# Designing a minibinder against an APCDD1 domain-containing protein

The target is an APCDD1 domain-containing protein from Hyphomicrobiales, and the sequence used may represent just one domain. The site lies mostly on β-strands, where nonpolar side chains sit among charged and polar ones.

Target sequence: MKRLVLAGLLGATMAGGAAAQDSPLTGYWRGTYDCAQGLTGLNLTVRQFFGDSVEAVFHFYAVPQNPGVPTGCFKMSGRLDPATGAFFLESDESRWLVQPPNYVVVNFHGMLNRDGRAMRGQVDGPGCTRFALQRLERPPLAPEACTSALNLSGR

Starting binder, 72 residues: DDEDRRALRELIDAVLAAIDRGDREAFRRAFDRLIARMRKSLETDGYDDFEASWDEFAARYFERRRELEARQ

Backbone model:
């Protein structure tokens, strides 16, 4: 009994069998955020690497409640602590993939919920408040420039 | 408790000092220590206190990043 527990691989073996459990942020996320332009749609594609390093593409677009928002996307990088679900993502103006006129990148930070299906937090930018995202099972529609920079499946 | 909160504050300060110096290795070490300490404190203070501390770190971190970027 103790030696089976010391083998310690039962939990790790089960976790190792599922890609989502190995990389709790890796995947596709959709929801909204609020900034100076008002309520805005957000698709976030995330890839987690060794340790706690994270890369992402922040793809924003208009929602029916705020149809004047242009489409854009930029690359981000950051860190996740899997034990607590805390993370941050940051960008800079050199990382635009599709930039509409008069837009600047934002940063954000938040918490992944315990079941790994939702994240929420605050957007760090002019007139920004909160974001909330839910995990998607499939990649959402996006301009090719926004999807080619961080493809989660191999070709 | 009070000692745990002081330790977290000191670790946040160490991360910011590393950013001020532009020392990437010091940043990684300080950030890893901050996160390790926050994992420990989550068990004693709960998620609401943890989230508030995380928000404080992020606010200070991103403000410092903007300040450094603006100096170019």
């Amino acid at each position: 009994m103790k030696r089976l527990v010391l083998a310690g691989l039962l939990g790790a073996t089960m976790a190792g069998g599922a890609a989502a459990q190995d990389s709790p942020l890796t995947g596709y996320w959709r929801g909204t955020y609020d900034c100076a332009q008002g309520l805005t749609g957000l698709n976030l594609t995330v890839r987690q690497f060794f340790g706690d390093s994270v890369e992402a593409v922040f793809h924003f677009y208009a929602v029916p409640q705020n149809p004047g928002v242009p489409t854009g996307c930029f690359k981000m990088s950051g860190r996740l602590d899997p034990a607590t679900g805390a993370f941050f993502l940051e960008s800079d103006e050199s990382r635009w993939l599709v930039q509409p006129p008069n837009y600047v990148v934002v940063n954000f930070h938040g918490m992944l919920n315990r079941d790994g299906r939702a994240m929420r937090g605050q957007v760090d930018g002019p007139g920004c408040t909160r974001f909330a995202l839910q995990r998607l099972e499939r990649p959402p529609l996006a301009p090719e420039a926004c999807t080619s920079a961080l493809n989660l499946s191999g070709r | 408790d009070d000692e745990d909160r002081r330790a977290l504050r000191e670790l946040i300060d160490a991360v910011l000092a590393a950013i001020d110096r532009g020392d990437r290795e010091a940043f990684r070490r300080a950030f890893d220590r901050l996160i390790a300490r926050m994992r420990k404190s989550l068990e004693t203070d709960g998620y609401d206190d943890f989230e508030a501390s995380w928000d404080e770190f992020a606010a200070r971190y991103f403000e410092r990043r903007r300040e450094l970027e603006a100096r170019q």

The binder's helix 2 lies near target R79, D81 and T84, while helix 3 crosses target A86, F88, E90, H109 and M111. All structures and binding outcomes here are computed, not measured in a laboratory. Each candidate makes substitutions in the incumbent, the best binder so far, and is compared with it.

## 1. F50Y

Is predicted binding stronger or weaker with F50Y? Much weaker. Binder F50, in helix 3, rests against target T84, A86 and M111, whereas the candidate cannot be placed reliably. Tyrosine adds only a hydroxyl, which may be too polar or bulky for this patch.

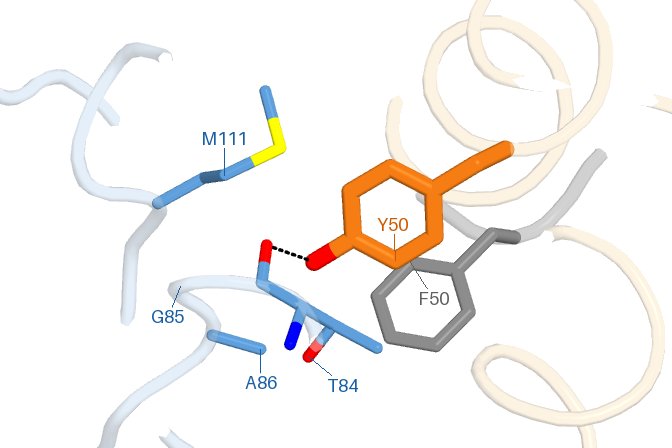
F50Y near target T84, A86 and M111, with the old side chain gray, the new one orange and target residues blue. In every panel, a dashed line is a polar contact in that particular model; the text follows the consensus of the predictions, so the two can differ.

## 2. D55L

What verdict would you give D55L? Strongly unfavourable, as modelled binding falls sharply. Binder D55, in helix 3, hydrogen-bonds to target H109 and Q122. Leucine can make neither bond, which probably explains why no dependable complex emerges.

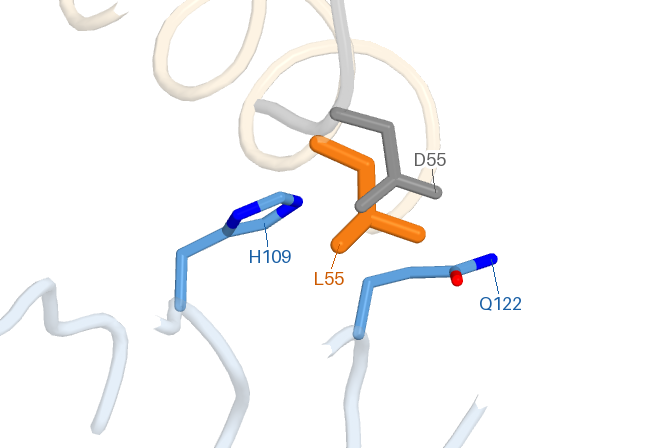
D55L beside target H109 and Q122.

## 3. D55H

Does D55H outperform the incumbent? No, it is predicted to bind worse. Histidine can form hydrogen bonds, but the candidate's placement is uncertain. Target H109 and Q122 seem to prefer aspartate's short, charged side chain to a polar ring.

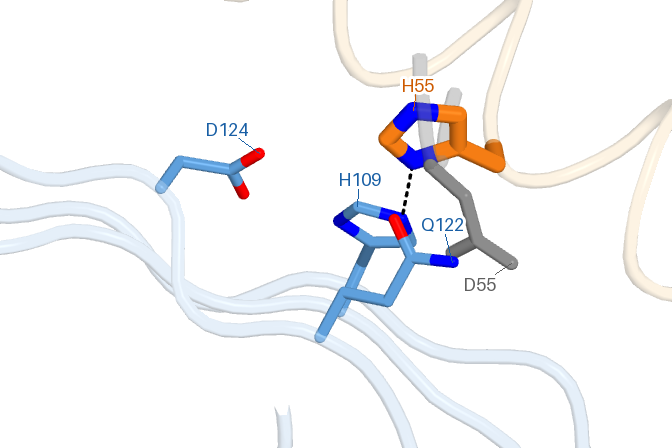
D55H beside target H109, Q122 and D124.

## 4. L42N/E51P/R65K

Before ordering L42N/E51P/R65K, should you expect better or worse binding? Expect far worse. In the incumbent, L42 of helix 2 touches target T84, while E51 and R65 of helix 3 form salt bridges with target R120 and E90. The candidate finds no convincing fit. Proline may distort helix 3, although its effect is not isolated.

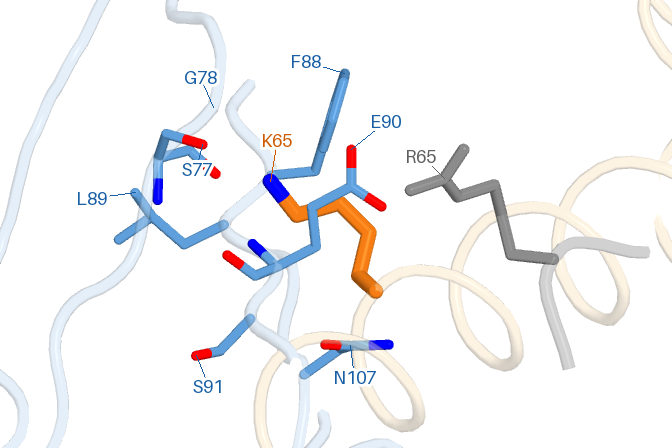
R65K, overlaid on the earlier pose, near target F88, E90 and N107.

## 5. R39Q

How would a binder carrying R39Q fare? Far worse, by prediction. Binder R39, in helix 2, forms salt bridges with target D52 and D81 and lies against A83 and T84. With glutamine, no clear binding mode appears, suggesting that this acidic patch needs a long, positive partner.

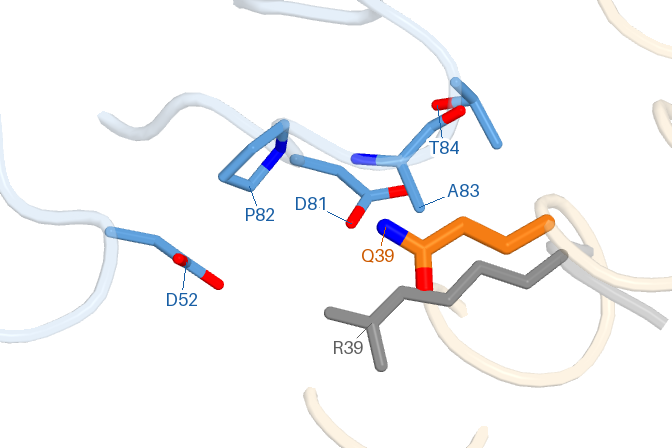
R39Q, overlaid on the earlier pose, near target D52, D81 and T84.

## 6. R39P/D55S/F62R

Stronger or weaker: which describes R39P/D55S/F62R? Predicted binding is much weaker. Besides replacing binder R39 and D55, it removes the helix 3 ring that lies on target F88, N107, F108 and D124. No reliable complex results, and lost polar bonds, lost packing and a proline in helix 2 could all contribute.

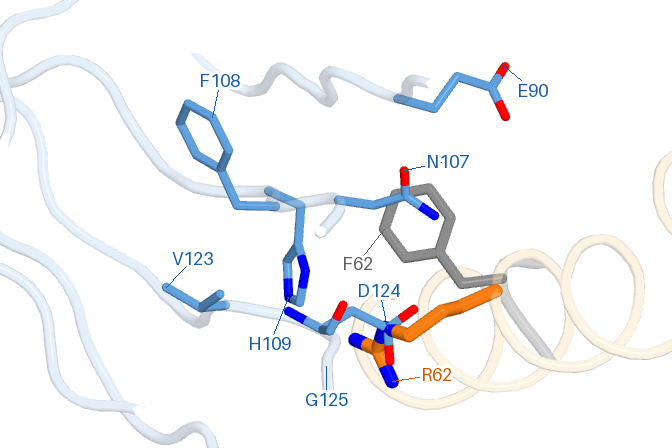
F62R, overlaid on the earlier pose, near target N107, F108 and D124.

## 7. R65K

How would you judge R65K alone? Highly favourable, with a large rise in predicted binding. Lysine keeps arginine's salt bridge to target E90, while binder W54 loses its hydrogen bond to the backbone of target G110. These contacts do not explain the gain. The result does suggest that candidate 4 suffers from its other substitutions. R65K is carried forward.

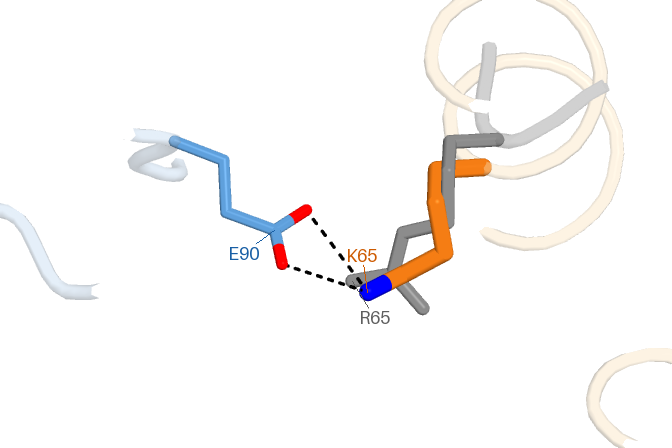
R65K beside target E90.

## 8. I35L/E69R

Does I35L/E69R beat the incumbent? Yes, modelled binding improves. In helix 2, leucine sits against target D81 as isoleucine does. In helix 3, binder E69 holds a negative charge near target D92, whereas R69 makes contact with that residue. Relief of repulsion is a plausible reason, but neither substitution is tested alone. Both join K65 in the incumbent.

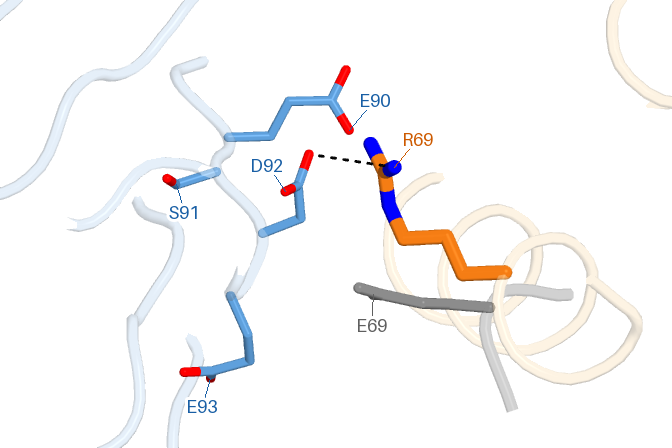
E69R near target E90, D92 and E93.

## 9. L42D/R69Y

Would ordering L42D/R69Y get you a better or worse binder? A far worse one, the predictions say. Aspartate puts a charge where binder L42 meets target T84, and tyrosine removes the positive charge beside target D92. Either could account for the candidate's uncertain placement.

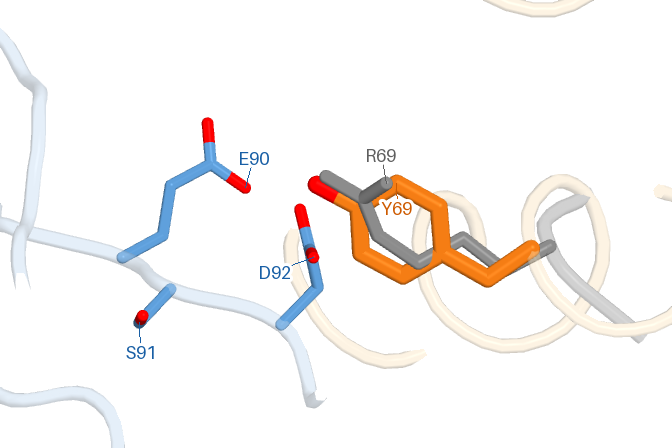
R69Y, overlaid on the earlier pose, near target E90, S91 and D92.

## 10. F31P/E51N/R69M

Were the binder to carry F31P/E51N/R69M, how would it compare? It is expected to bind far worse. Binder F31, in helix 2, leans on target R79 and F88, while binder E51 grazes target R120 and binder R69 meets target D92. The candidate has no trustworthy fit. Proline may disrupt the helix, and the other substitutions remove charges that complement the target.

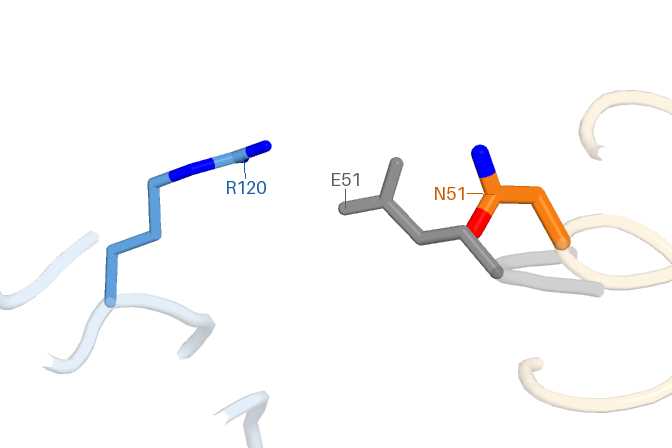
E51N, overlaid on the earlier pose, near target R120.

## 11. W54M

Does W54M make binding stronger or weaker? Much weaker, as computed. Binder W54, in helix 3, covers target A86, F87 and F88 and hydrogen-bonds to the F87 backbone. Methionine instead touches target A86, H109, G110 and M111, without that bond.

Binder F27 also loses contact with target R79, binder Y61 no longer lies on target F88, and binder D55 loses its bond to target Q122. The broad indole ring probably helps seat the surrounding interface.

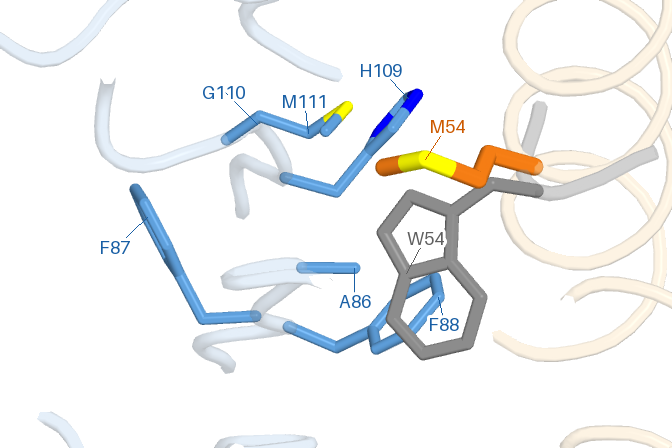
W54M among target A86, F87, F88, H109, G110 and M111.

## 12. L42A/Y47L/D55E

What is your verdict on L42A/Y47L/D55E? Very unfavourable for predicted binding. Alanine shortens the side chain facing target T84. Leucine replaces binder Y47 of helix 3, which touches target M111 and hydrogen-bonds to R120. Glutamate lengthens the acid facing target H109 and Q122. The resulting complex is uncertain, and these effects cannot be separated.

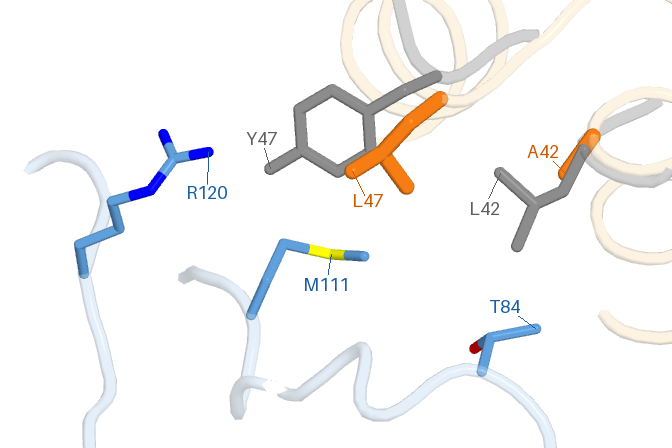
Y47L and L42A, overlaid on the earlier pose, near target T84, M111 and R120.

## 13. F27D/L35R/F62H

Is it fair to say that F27D/L35R/F62H outperforms the incumbent? No, its modelled binding is far poorer. Binder F27 and L35, in helix 2, touch target R79 and D81, so the new charges look complementary, yet no dependable fit emerges. Nonpolar packing may matter more, either there or where binder F62 meets target F88 and its neighbours.

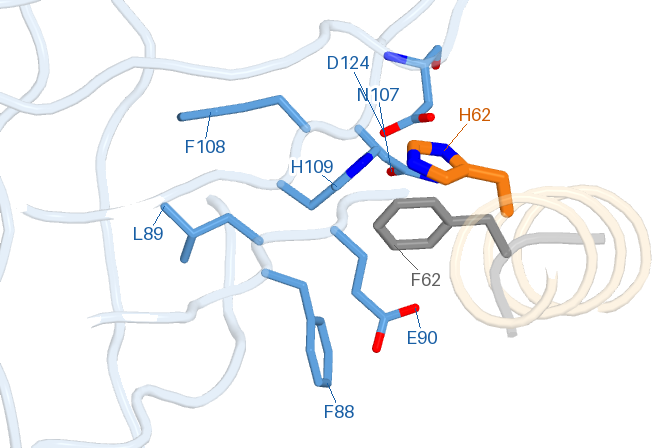
F62H, overlaid on the earlier pose, near target F88, E90, N107 and D124.

## 14. Y61E/F62K

If you ordered Y61E/F62K, would you expect a gain or a loss? A large loss in predicted binding. Both helix 3 rings lie against target F88 and E90, and binder Y61 also hydrogen-bonds to E90. The candidate cannot be positioned reliably, perhaps because it strips away aromatic packing and brings an acid near target E90.

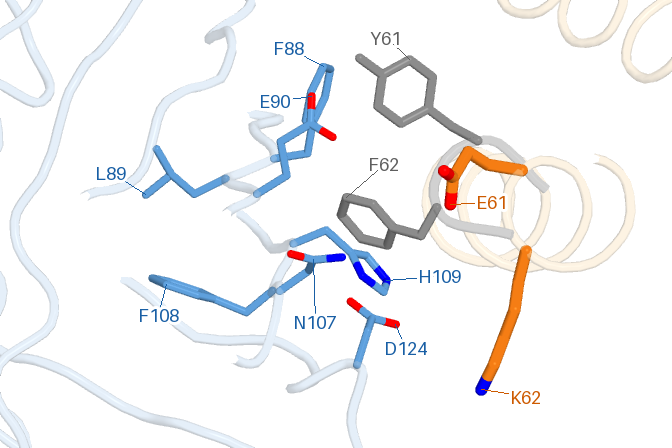
Y61E and F62K, overlaid on the earlier pose, near target F88, E90 and N107.

## 15. D55E/R69Q

How would D55E/R69Q fare against the incumbent? Its computed binding is far worse. Glutamate keeps the charge of binder D55 but may overreach target H109 and Q122, while glutamine removes the positive charge near target D92. With no clear binding mode, neither can be singled out.

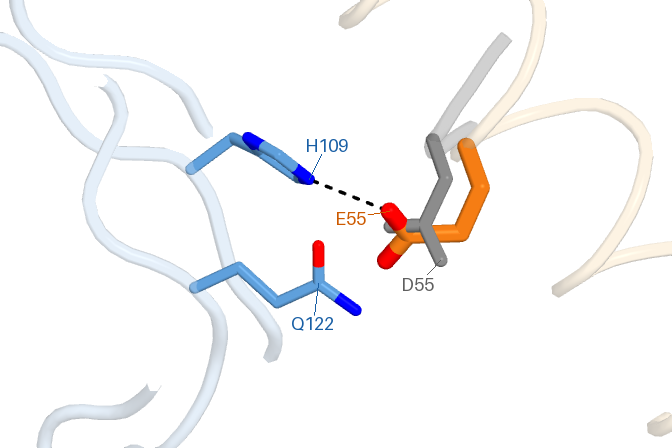
D55E beside target H109 and Q122.

## 16. R39L/Y47W

Which word fits R39L/Y47W, stronger or weaker? Weaker, by a wide predicted margin. Leucine cannot keep binder R39's salt bridge to target D81, and tryptophan adds bulk near target M111 and R120. The fit is unresolved. Candidate 5 makes the lost arginine a reasonable suspect, though tryptophan may contribute.

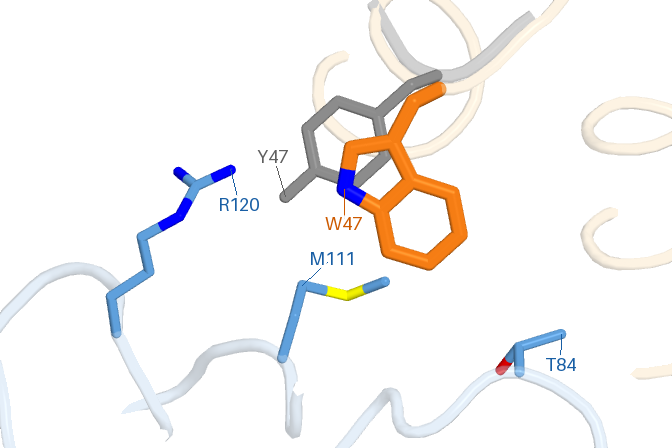
Y47W, overlaid on the earlier pose, near target T84, M111 and R120.

## 17. F31Y/Y47R/E63R

What verdict does F31Y/Y47R/E63R earn? Favourable, as predicted binding goes up. Binder Y31 keeps phenylalanine's contacts with target R79 and F88. Binder R47 gives up tyrosine's bond to target R120 and only brushes T84 and M111. Binder position 63, in helix 3, makes no lasting contact before or after.

Elsewhere, binder E51 and W54 gain contact with target M111, while binder R28 comes near the like-charged target R79. Closer packing around M111 may help, but the contacts give no clear explanation. All three substitutions enter the incumbent.

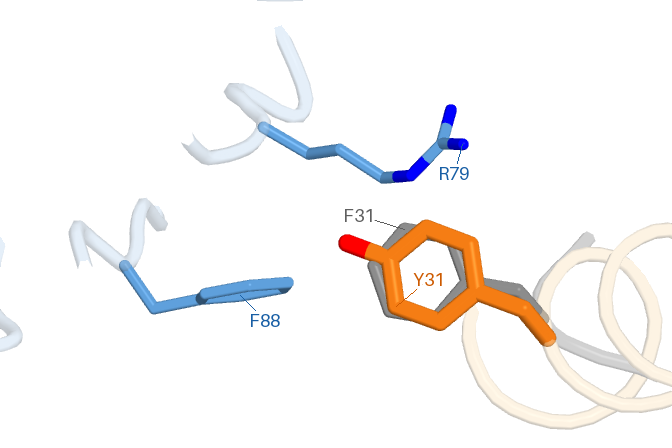
F31Y beside target R79 and F88.

## 18. R28H/L35H/R66H

Does R28H/L35H/R66H improve on the incumbent? No, it is predicted to bind far worse. The binder adopts a different pose. Its residue 28, in helix 2, leaves target R79 and skims N107, H109 and D124. Binder H35 still touches target D81 and adds a hydrogen bond to T84. In helix 3, H66 trades arginine's salt bridge with target D124 for contact with T129. That lost bridge may matter, but the rearrangement obscures individual effects.

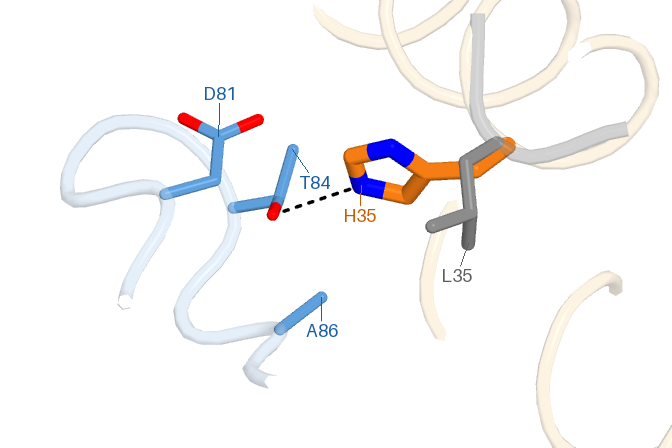
L35H near target D81, T84 and A86, with the old binder overlaid on the new pose.

## 19. F50Y/K65V

Would F50Y/K65V be a better or worse binder to order? Far worse, according to the prediction. It repeats candidate 1's added hydroxyl near target T84, A86 and M111, and valine cannot form lysine's salt bridge to target E90. Both may contribute to the lack of a convincing complex.

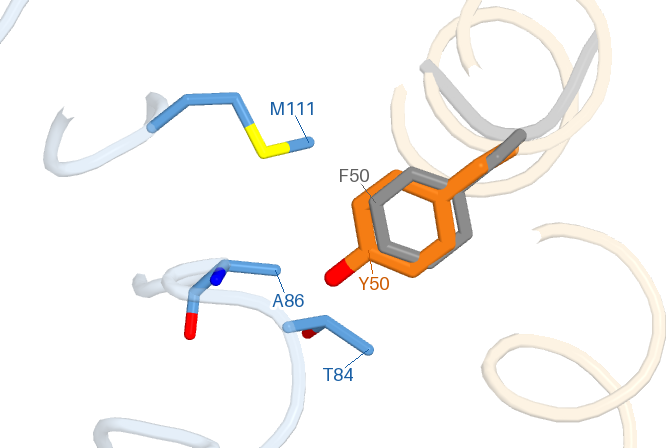
F50Y, overlaid on the earlier pose, near target T84, A86 and M111.

## The best design and what the target wants

Candidate 17 is the best overall, carrying F31Y/I35L/Y47R/E63R/R65K/E69R. Its interface is modelled with confidence, and its predicted binding is far better than the starting binder's.

Final sequence: DDEDRRALRELIDAVLAAIDRGDREAFRRAYDRLLARMRKSLETDGRDDFEASWDEFAARYFRRKRELRARQ

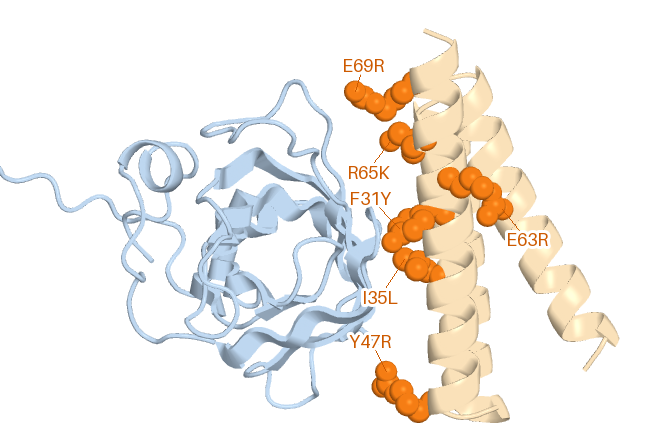
The final complex, with the target pale blue, the binder pale orange and side chains that differ from the start as orange spheres.

The predictions favour an aromatic core on binder helix 3: F50 against target T84, A86 and M111, W54 bonded to the backbone of target F87, and Y61 and F62 around target F88. Alongside these, they favour the short acid of binder D55 facing target H109 and Q122. Single substitutions support F50, W54 and D55, while the evidence for Y61 and F62 comes from combinations.

Around this core, they favour positive side chains opposite the target's acids: binder R39, K65, R66 and R69 pair with target D81, E90, D124 and D92, respectively. Lysine at 65 is the only gain traced to a single substitution. On helix 2, the favoured design has aromatic rings at 27 and 31 against target R79, and leucines at 35 and 42 against target D81 and T84.

The predictions argue against tyrosine at binder position 50, methionine at 54, and replacing R39 or D55. Less directly, they also discourage prolines in the contacting helices and charged residues in place of the core's rings.